# Shaping an antibody against a bacterial sulfur carrier protein

The target is a bacterial molybdopterin biosynthesis sulfur carrier protein. Its site combines largely hydrophobic strand residues, neighbouring loops and an arginine on a helix.

Target sequence: MKITVKLFAGFRDNRFKVAEQDVPEAATVSDILTALDISGPELGVALINGRHVPPEHVLVDGETLSLFPKVGGG

Starting antibody Fv: VH: EVQLVQSGAEVKKPGASVKVSCKASGYLSKKDMIHWVRQAPGQGLEWIGGIVYRDGDTFYRRKFQGRVTMTADTSTSTVYMELSSLRSEDTAVYYCARSLGTSGYLDYWGQGTLVTVSS VL: DVQVTQSPSSLSASVGDRVTITCRSSESLVDSGGKNYLSWYLHKPGKAPQLLIYEGSTRASGVPDRFSGSGSGTDFTLTISSLQPEDFATYYCQQAFAFPWTFGQGTKVEIK

Predicted starting complex, target first:
Amino acid sequence: MKITVKLFAGFRDNRFKVAEQDVPEAATVSDILTALDISGPELGVALINGRHVPPEHVLVDGETLSLFPKVGGG
Amino acid sequence: EVQLVQSGAEVKKPGASVKVSCKASGYLSKKDMIHWVRQAPGQGLEWIGGIVYRDGDTFYRRKFQGRVTMTADTSTSTVYMELSSLRSEDTAVYYCARSLGTSGYLDYWGQGTLVTVSS
Amino acid sequence: DVQVTQSPSSLSASVGDRVTITCRSSESLVDSGGKNYLSWYLHKPGKAPQLLIYEGSTRASGVPDRFSGSGSGTDFTLTISSLQPEDFATYYCQQAFAFPWTFGQGTKVEIK
């Protein structure tokens, strides 16, 4: 199935801004993170259609996944 | 510490456009977002949209999609919001505000810009 | 869209009173790590809104300790333990779990 992945801020460094990914059926957000070499502690927010999703979220064909790094203090 | 300073009040006729500026003093990182929130007379706060400061990526509330454009000029530390096809119901105070990425809270706010749309 | 609804819409109180404002969300605002995407703001006419509480219960820098936030998921409360003259304002809750970010309708706290 096909997923569009958008990377934000430092996640773009040595990767991409936007890319279409061919992934197995029932792939999760966690599977995408692993494929991109993004660790759990680095992830701030994952969004599908502007909504927060957990790493266990099962992807659906044609979805757009947006990945933001963890923000600094505040 | 960040301070956000907005451009002055505007009076517009229906059908016109308005462009409000929001200049940041202090540092905005590549993770920071600038949001726009408005308040019409007698109403509550309404989120319009936001822009990722360094990347220029935008997120708009659907009712403004097609009428709003947000841009950033990192060389002048300024974000802009342009609203076109103005109507009387667009009369409001427009605020810019900062979040640390998608942290979910707006910690620094501009002073507000009154936009009046009248015939 | 995620809706947040405040109660009450307005109230009258005296200096020294304990004030409680509730915010209810149409959907849960807590993520898998336990973080709540709910914040509270104070707003006075002619001034910019001011952040009071973020992540449900964390007080923003410089906010007096008479302000506290509690709750998780769908039900949140802002408490002012002893109302001061500067606290007469309109209070808003705001969710950021999903775009579009949405505000409650506001709670106006007026002098009695």

Numbering is sequential along each chain. All structures and outcomes here come from computation rather than experiment. Each round compares a variant with the baseline, the best design so far.

## The central strands and the surrounding loops

Q: In round 1, is binding lost with phenylalanine in place of heavy-chain Gly101?

A: No, a gain is predicted, and this variant becomes the baseline. Glycine in CDR-H3 only grazes target Val71, whereas phenylalanine rests against target Ala9, Phe68 and Pro69. Covering this nonpolar patch seems to outweigh losses elsewhere, including the salt bridge from heavy-chain Lys30 to target Asp13.

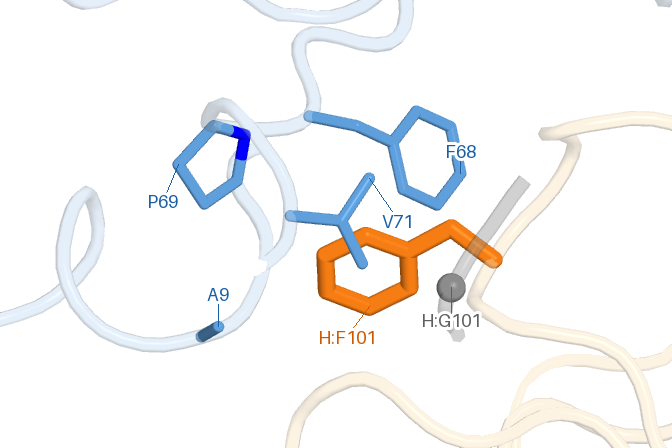
Phenylalanine (orange) in place of heavy-chain Gly101 (gray), with target Ala9, Phe68, Pro69 and Val71 (blue). Dashes in these pictures mark polar contacts in a single prediction; the text counts only contacts that most of the models share.

Q: Where does round 2 stand, with glutamate in place of heavy-chain Asp55, tyrosine in place of light-chain Ser32 and glycine in place of light-chain Ala96?

A: Behind the baseline in predicted binding, so none is kept. Glutamate in CDR-H2 retains the salt bridge to target Arg12, and tyrosine in CDR-L1 lies against target Pro54 and Pro55, which serine only brushes. Glycine in CDR-L3 loses alanine's backbone hydrogen bond to target His52. A more flexible loop may be responsible, but this round cannot separate the substitutions.

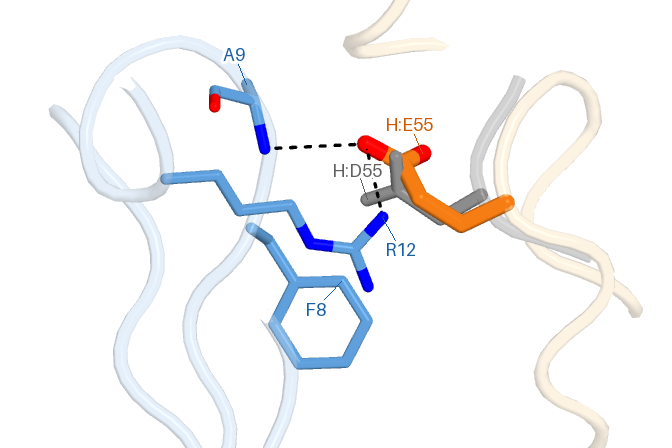
Glutamate in place of heavy-chain Asp55, with target Phe8, Ala9 and Arg12.

Q: In round 3, the light chain takes tyrosine in place of Ser32, arginine in place of Gly33 and alanine in place of Gly56. Is this a weaker or stronger partner?

A: Far stronger, the prediction suggests, and all three enter the baseline. Tyrosine again covers target Pro54 and Pro55, whose rings suit an aromatic face. Arginine reaches lightly to target Leu43, Gly44 and Lys70, where glycine has no lasting contact. Light-chain position 56, in CDR-L2, makes no lasting contact either way. The gain belongs to the set.

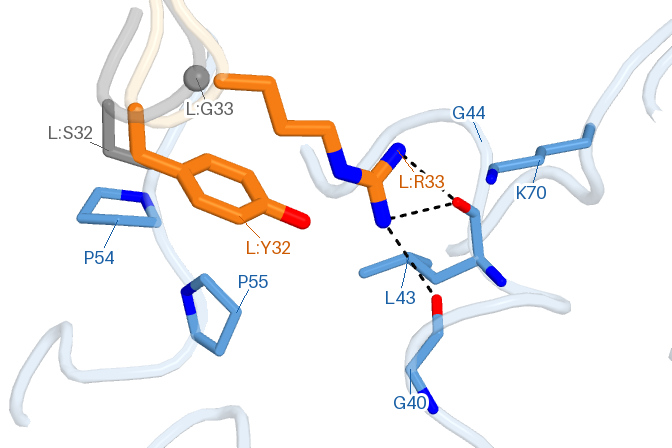
Tyrosine and arginine in place of light-chain Ser32 and Gly33, with target Leu43, Gly44, Pro54, Pro55 and Lys70.

Q: Round 4 combines methionine in place of heavy-chain Asp57, valine in place of heavy-chain Thr102 and isoleucine in place of light-chain Tyr32. Does that help or hurt?

A: It hurts predicted binding badly, and the baseline stays. Methionine meets target Lys6 and Phe8 but forfeits aspartate's salt bridge to Arg12. Valine shifts from target Gly44 and Val71 toward Leu47 and Phe68, while isoleucine keeps target Pro54 but loses Pro55. The missing charge and ring are both plausible causes.

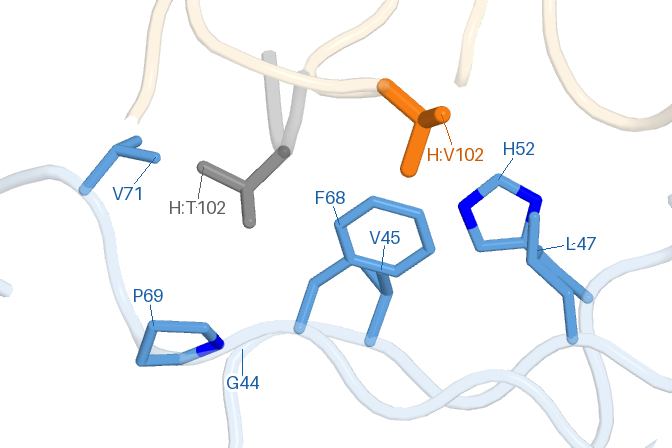
Valine in place of heavy-chain Thr102, with target Gly44, Val45, Leu47, Phe68 and Val71.

## CDR-H3 and CDR-L1

Q: If you try tryptophan in place of heavy-chain Phe101 in round 5, what do you anticipate?

A: Essentially no change in predicted binding, so phenylalanine stays. Both rings cover target Ala9, Phe68, Pro69 and Val71. Tryptophan adds a hydrogen bond to the target Pro69 backbone, while light-chain Ala96 loses its bond to target His52. Either ring appears to fill the patch adequately.

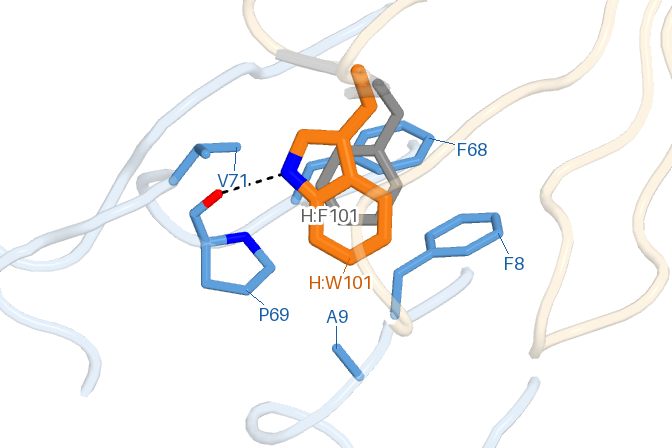
Tryptophan in place of heavy-chain Phe101, with target Ala9, Phe68, Pro69 and Val71.

Q: In round 6, is binding lost with serine in place of light-chain Arg33?

A: Yes, predicted binding declines sharply, and arginine stays. Serine gives up arginine's glancing contacts with target Leu43, Gly44 and Lys70. Such faint contacts do not explain so large an effect, though reach or positive charge may matter.

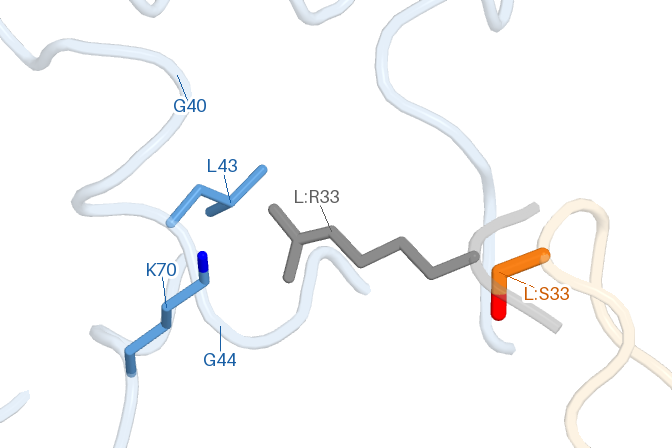
Serine in place of light-chain Arg33, with target Gly40, Leu43, Gly44 and Lys70.

Q: Where does round 7 stand, with isoleucine in place of heavy-chain Thr102?

A: Level with the baseline in predicted binding, so threonine stays. Isoleucine keeps target Val45 and trades Gly44 and Val71 for Leu47 and Phe68. Valine makes the same trade in round 4, which suggests that the decline there comes from the other substitutions.

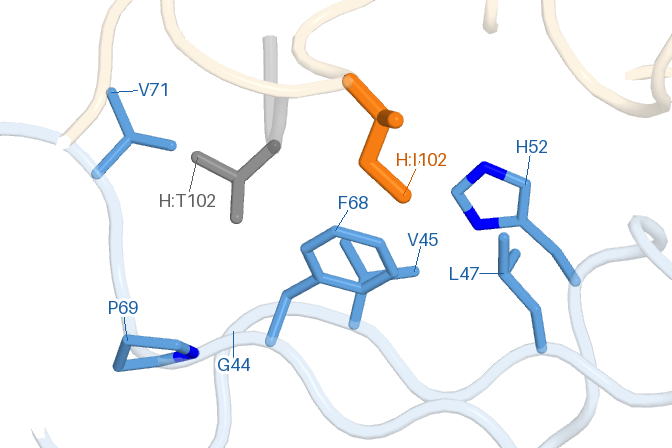
Isoleucine in place of heavy-chain Thr102, with target Gly44, Val45, Leu47, Phe68 and Val71.

Q: In round 8, does tryptophan in place of light-chain Arg33 make a weaker or stronger partner?

A: Much weaker, as modelled, and it is set aside. Tryptophan still skims target Leu43 and Gly44, but brushes Pro55 instead of Lys70. Since a small polar residue and a bulky aromatic both fall short, arginine's charge or flexible length probably matters more than size.

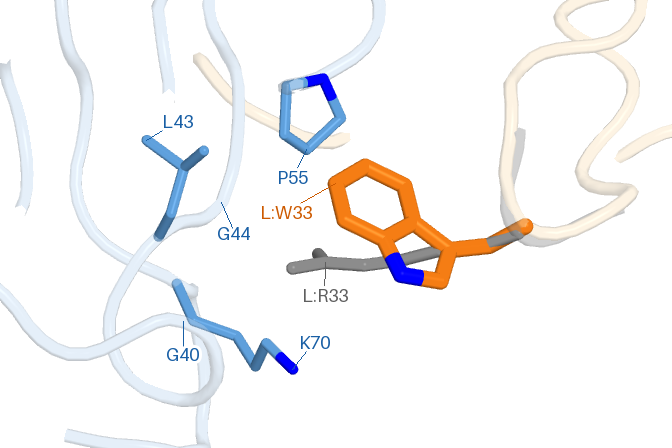
Tryptophan in place of light-chain Arg33, with target Leu43, Gly44, Pro55 and Lys70.

## CDR-L3 and neighbouring loops

Q: Round 9 puts glutamate in place of heavy-chain Phe101, aspartate in place of light-chain Arg33 and leucine in place of light-chain Ala96. Does that help or hurt?

A: It hurts greatly in the prediction, and the baseline stands. The variant cannot be placed reliably on the target, so its contacts are unknown. Likely liabilities are an acid replacing the ring against target Phe68 and Pro69, and the reversed charge near target Gly44. Leucine's effect on the backbone bond to target His52 cannot be judged.

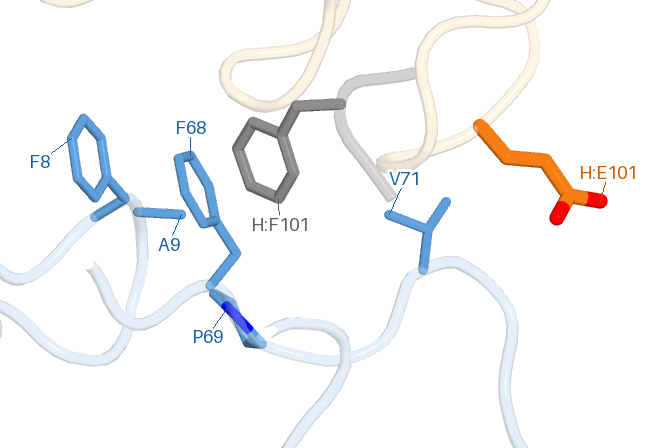
Glutamate in place of heavy-chain Phe101, laid onto the earlier design's pose, with target Ala9, Phe68, Pro69 and Val71.

Q: What do you anticipate in round 10 from leucine in place of heavy-chain Phe59, phenylalanine in place of light-chain Ala96 and leucine in place of light-chain Phe99?

A: A steep decline in predicted binding, so none carries forward. Light-chain Leu99 keeps the backbone hydrogen bond to target Gly50 but loses the ring's contact with Leu47. Light-chain Phe96 loses the bond to target His52, and heavy-chain Leu59 gives up a faint touch on target Phe68. A poorer CDR-L3 fit is plausible, though no substitution is isolated.

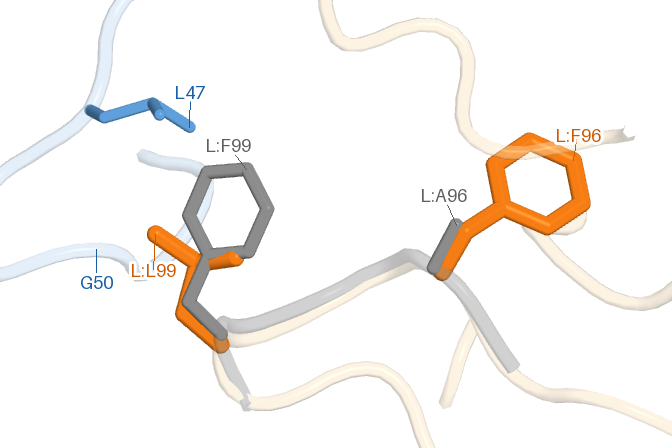
Leucine and phenylalanine in place of light-chain Phe99 and Ala96, with target Leu47 and Gly50.

## The target's tail, helix and central patch

Q: In round 11, is binding lost with tyrosine in place of heavy-chain Lys31?

A: No, predicted binding improves, and tyrosine joins the baseline. Lysine in CDR-H1 touches target Val71 and hydrogen-bonds to the Lys70 backbone. Tyrosine lies along target Val71 and Gly72 and bonds to the Gly72 backbone instead. A flat ring may suit this glycine-rich tail.

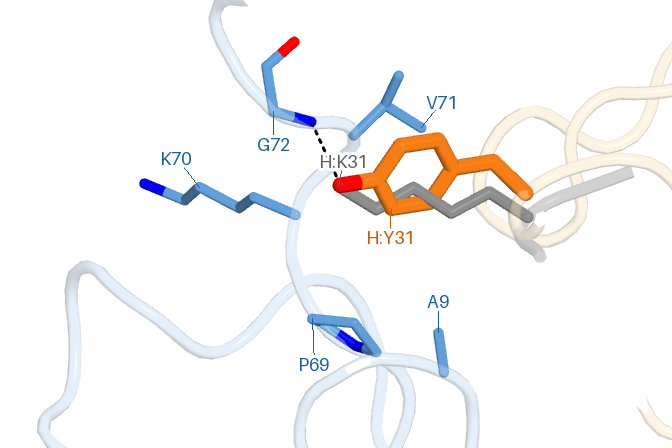
Tyrosine in place of heavy-chain Lys31, with target Lys70, Val71 and Gly72.

Q: Where does round 12 stand, with phenylalanine in place of heavy-chain Tyr31?

A: About level in predicted binding, so tyrosine stays. Phenylalanine keeps target Val71 but neither touches nor bonds to Gly72. The ring therefore seems more important than the hydroxyl.

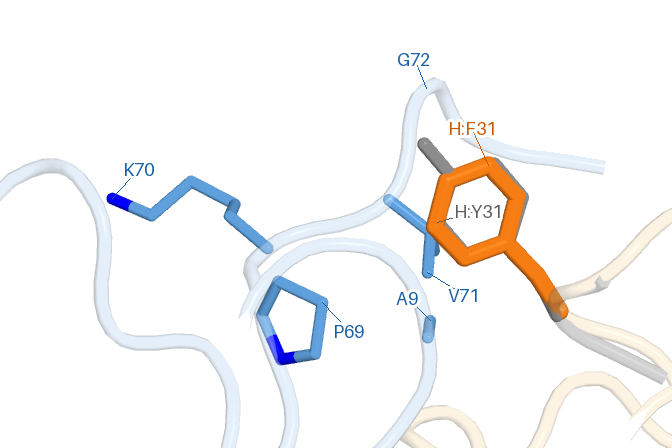
Phenylalanine in place of heavy-chain Tyr31, with target Lys70, Val71 and Gly72.

Q: In round 13, does glutamate in place of heavy-chain Asp55 make a weaker or stronger partner?

A: Apparently neither, by prediction, and aspartate stays. Both acids touch target Phe8, hydrogen-bond to the Ala9 backbone and pair with Arg12. This points to light-chain Gly96 as the liability in round 2, although the baseline differs.

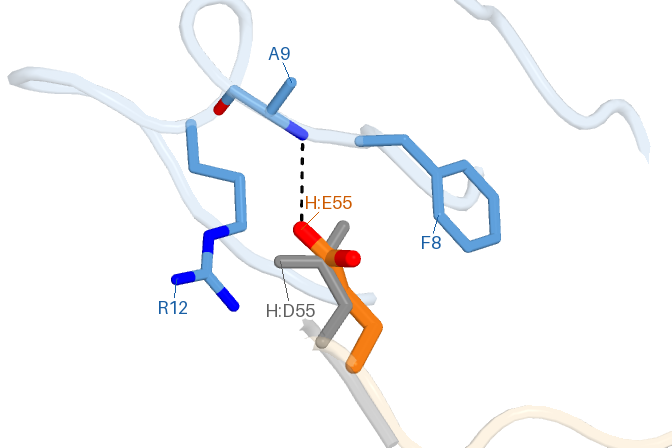
Glutamate in place of heavy-chain Asp55, with target Phe8, Ala9 and Arg12.

Q: Round 14 brings isoleucine in place of heavy-chain Tyr31, glutamine in place of heavy-chain Asp55 and tryptophan in place of light-chain Ala98. Does that help or hurt?

A: It hurts computed binding severely, and none is kept. Isoleucine retains target Val71 but loses Gly72. Glutamine loses target Phe8 and reduces the Arg12 salt bridge to a hydrogen bond. Tryptophan, like alanine, rests on target Arg51. The lost charge, lost ring and added bulk could each contribute.

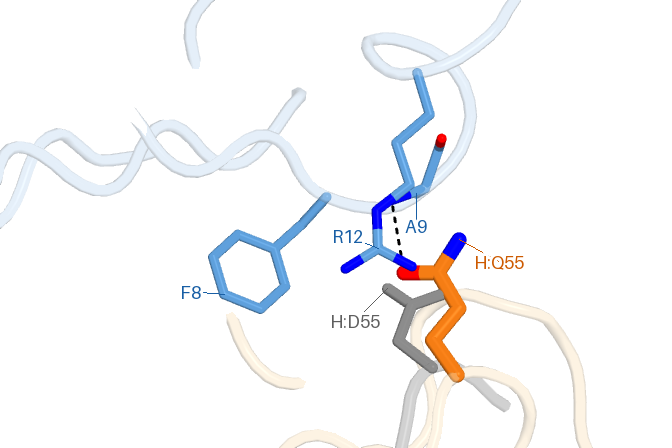
Glutamine in place of heavy-chain Asp55, with target Phe8, Ala9 and Arg12.

Q: If you try aspartate in place of heavy-chain Phe101 in round 15, what do you anticipate?

A: A decline in predicted binding, so phenylalanine stays. Aspartate touches target Val71 but leaves Ala9, Phe68 and Pro69. A short, charged side chain is probably a poor match for this nonpolar surface.

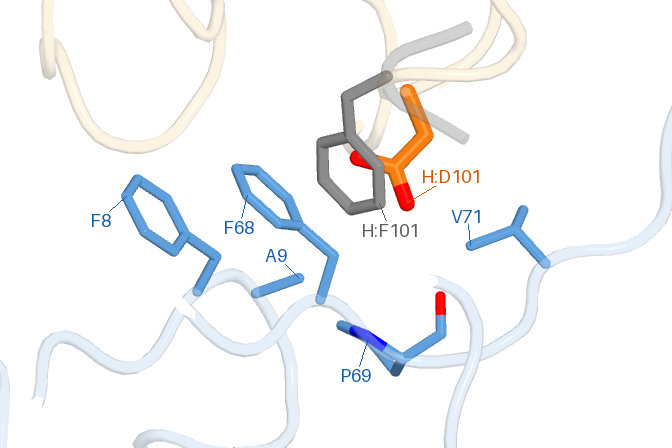
Aspartate in place of heavy-chain Phe101, with target Ala9, Phe68, Pro69 and Val71.

## The whole interface

The best design is the round 11 variant, predicted to bind far better than the start through a confidently modelled interface. It carries heavy-chain Tyr31 and Phe101 with light-chain Tyr32, Arg33 and Ala56.

Its sequence: VH: EVQLVQSGAEVKKPGASVKVSCKASGYLSKYDMIHWVRQAPGQGLEWIGGIVYRDGDTFYRRKFQGRVTMTADTSTSTVYMELSSLRSEDTAVYYCARSLFTSGYLDYWGQGTLVTVSS VL: DVQVTQSPSSLSASVGDRVTITCRSSESLVDYRGKNYLSWYLHKPGKAPQLLIYEASTRASGVPDRFSGSGSGTDFTLTISSLQPEDFATYYCQQAFAFPWTFGQGTKVEIK

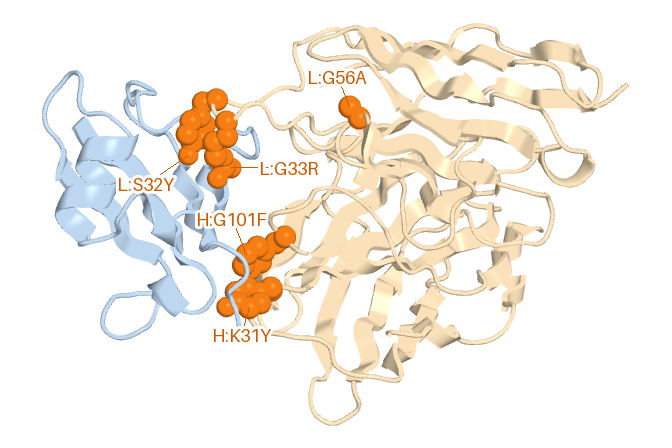
The final complex, with the target pale blue, the binder pale orange and side chains that differ from the start as orange spheres.

The predictions favor aromatic rings at heavy-chain position 101, over target Ala9, Phe68 and Pro69, and at heavy-chain position 31, against target Val71. They strongly prefer arginine to serine or tryptophan at light-chain position 33, which in the final model hydrogen-bonds to the target Gly44 backbone. Heavy-chain position 102 accepts threonine or isoleucine.

Less certainly, because the evidence comes from combined substitutions, they favor acids at heavy-chain positions 55 and 57 beside target Arg12, light-chain Tyr32 over target Pro54 and Pro55, and light-chain Phe99 against target Leu47. They argue against an acid at heavy-chain position 101 and, more tentatively, against neutralizing the partners of target Arg12 or replacing light-chain Ala96, next to where the CDR-L3 backbone pairs with target Gly50 and His52.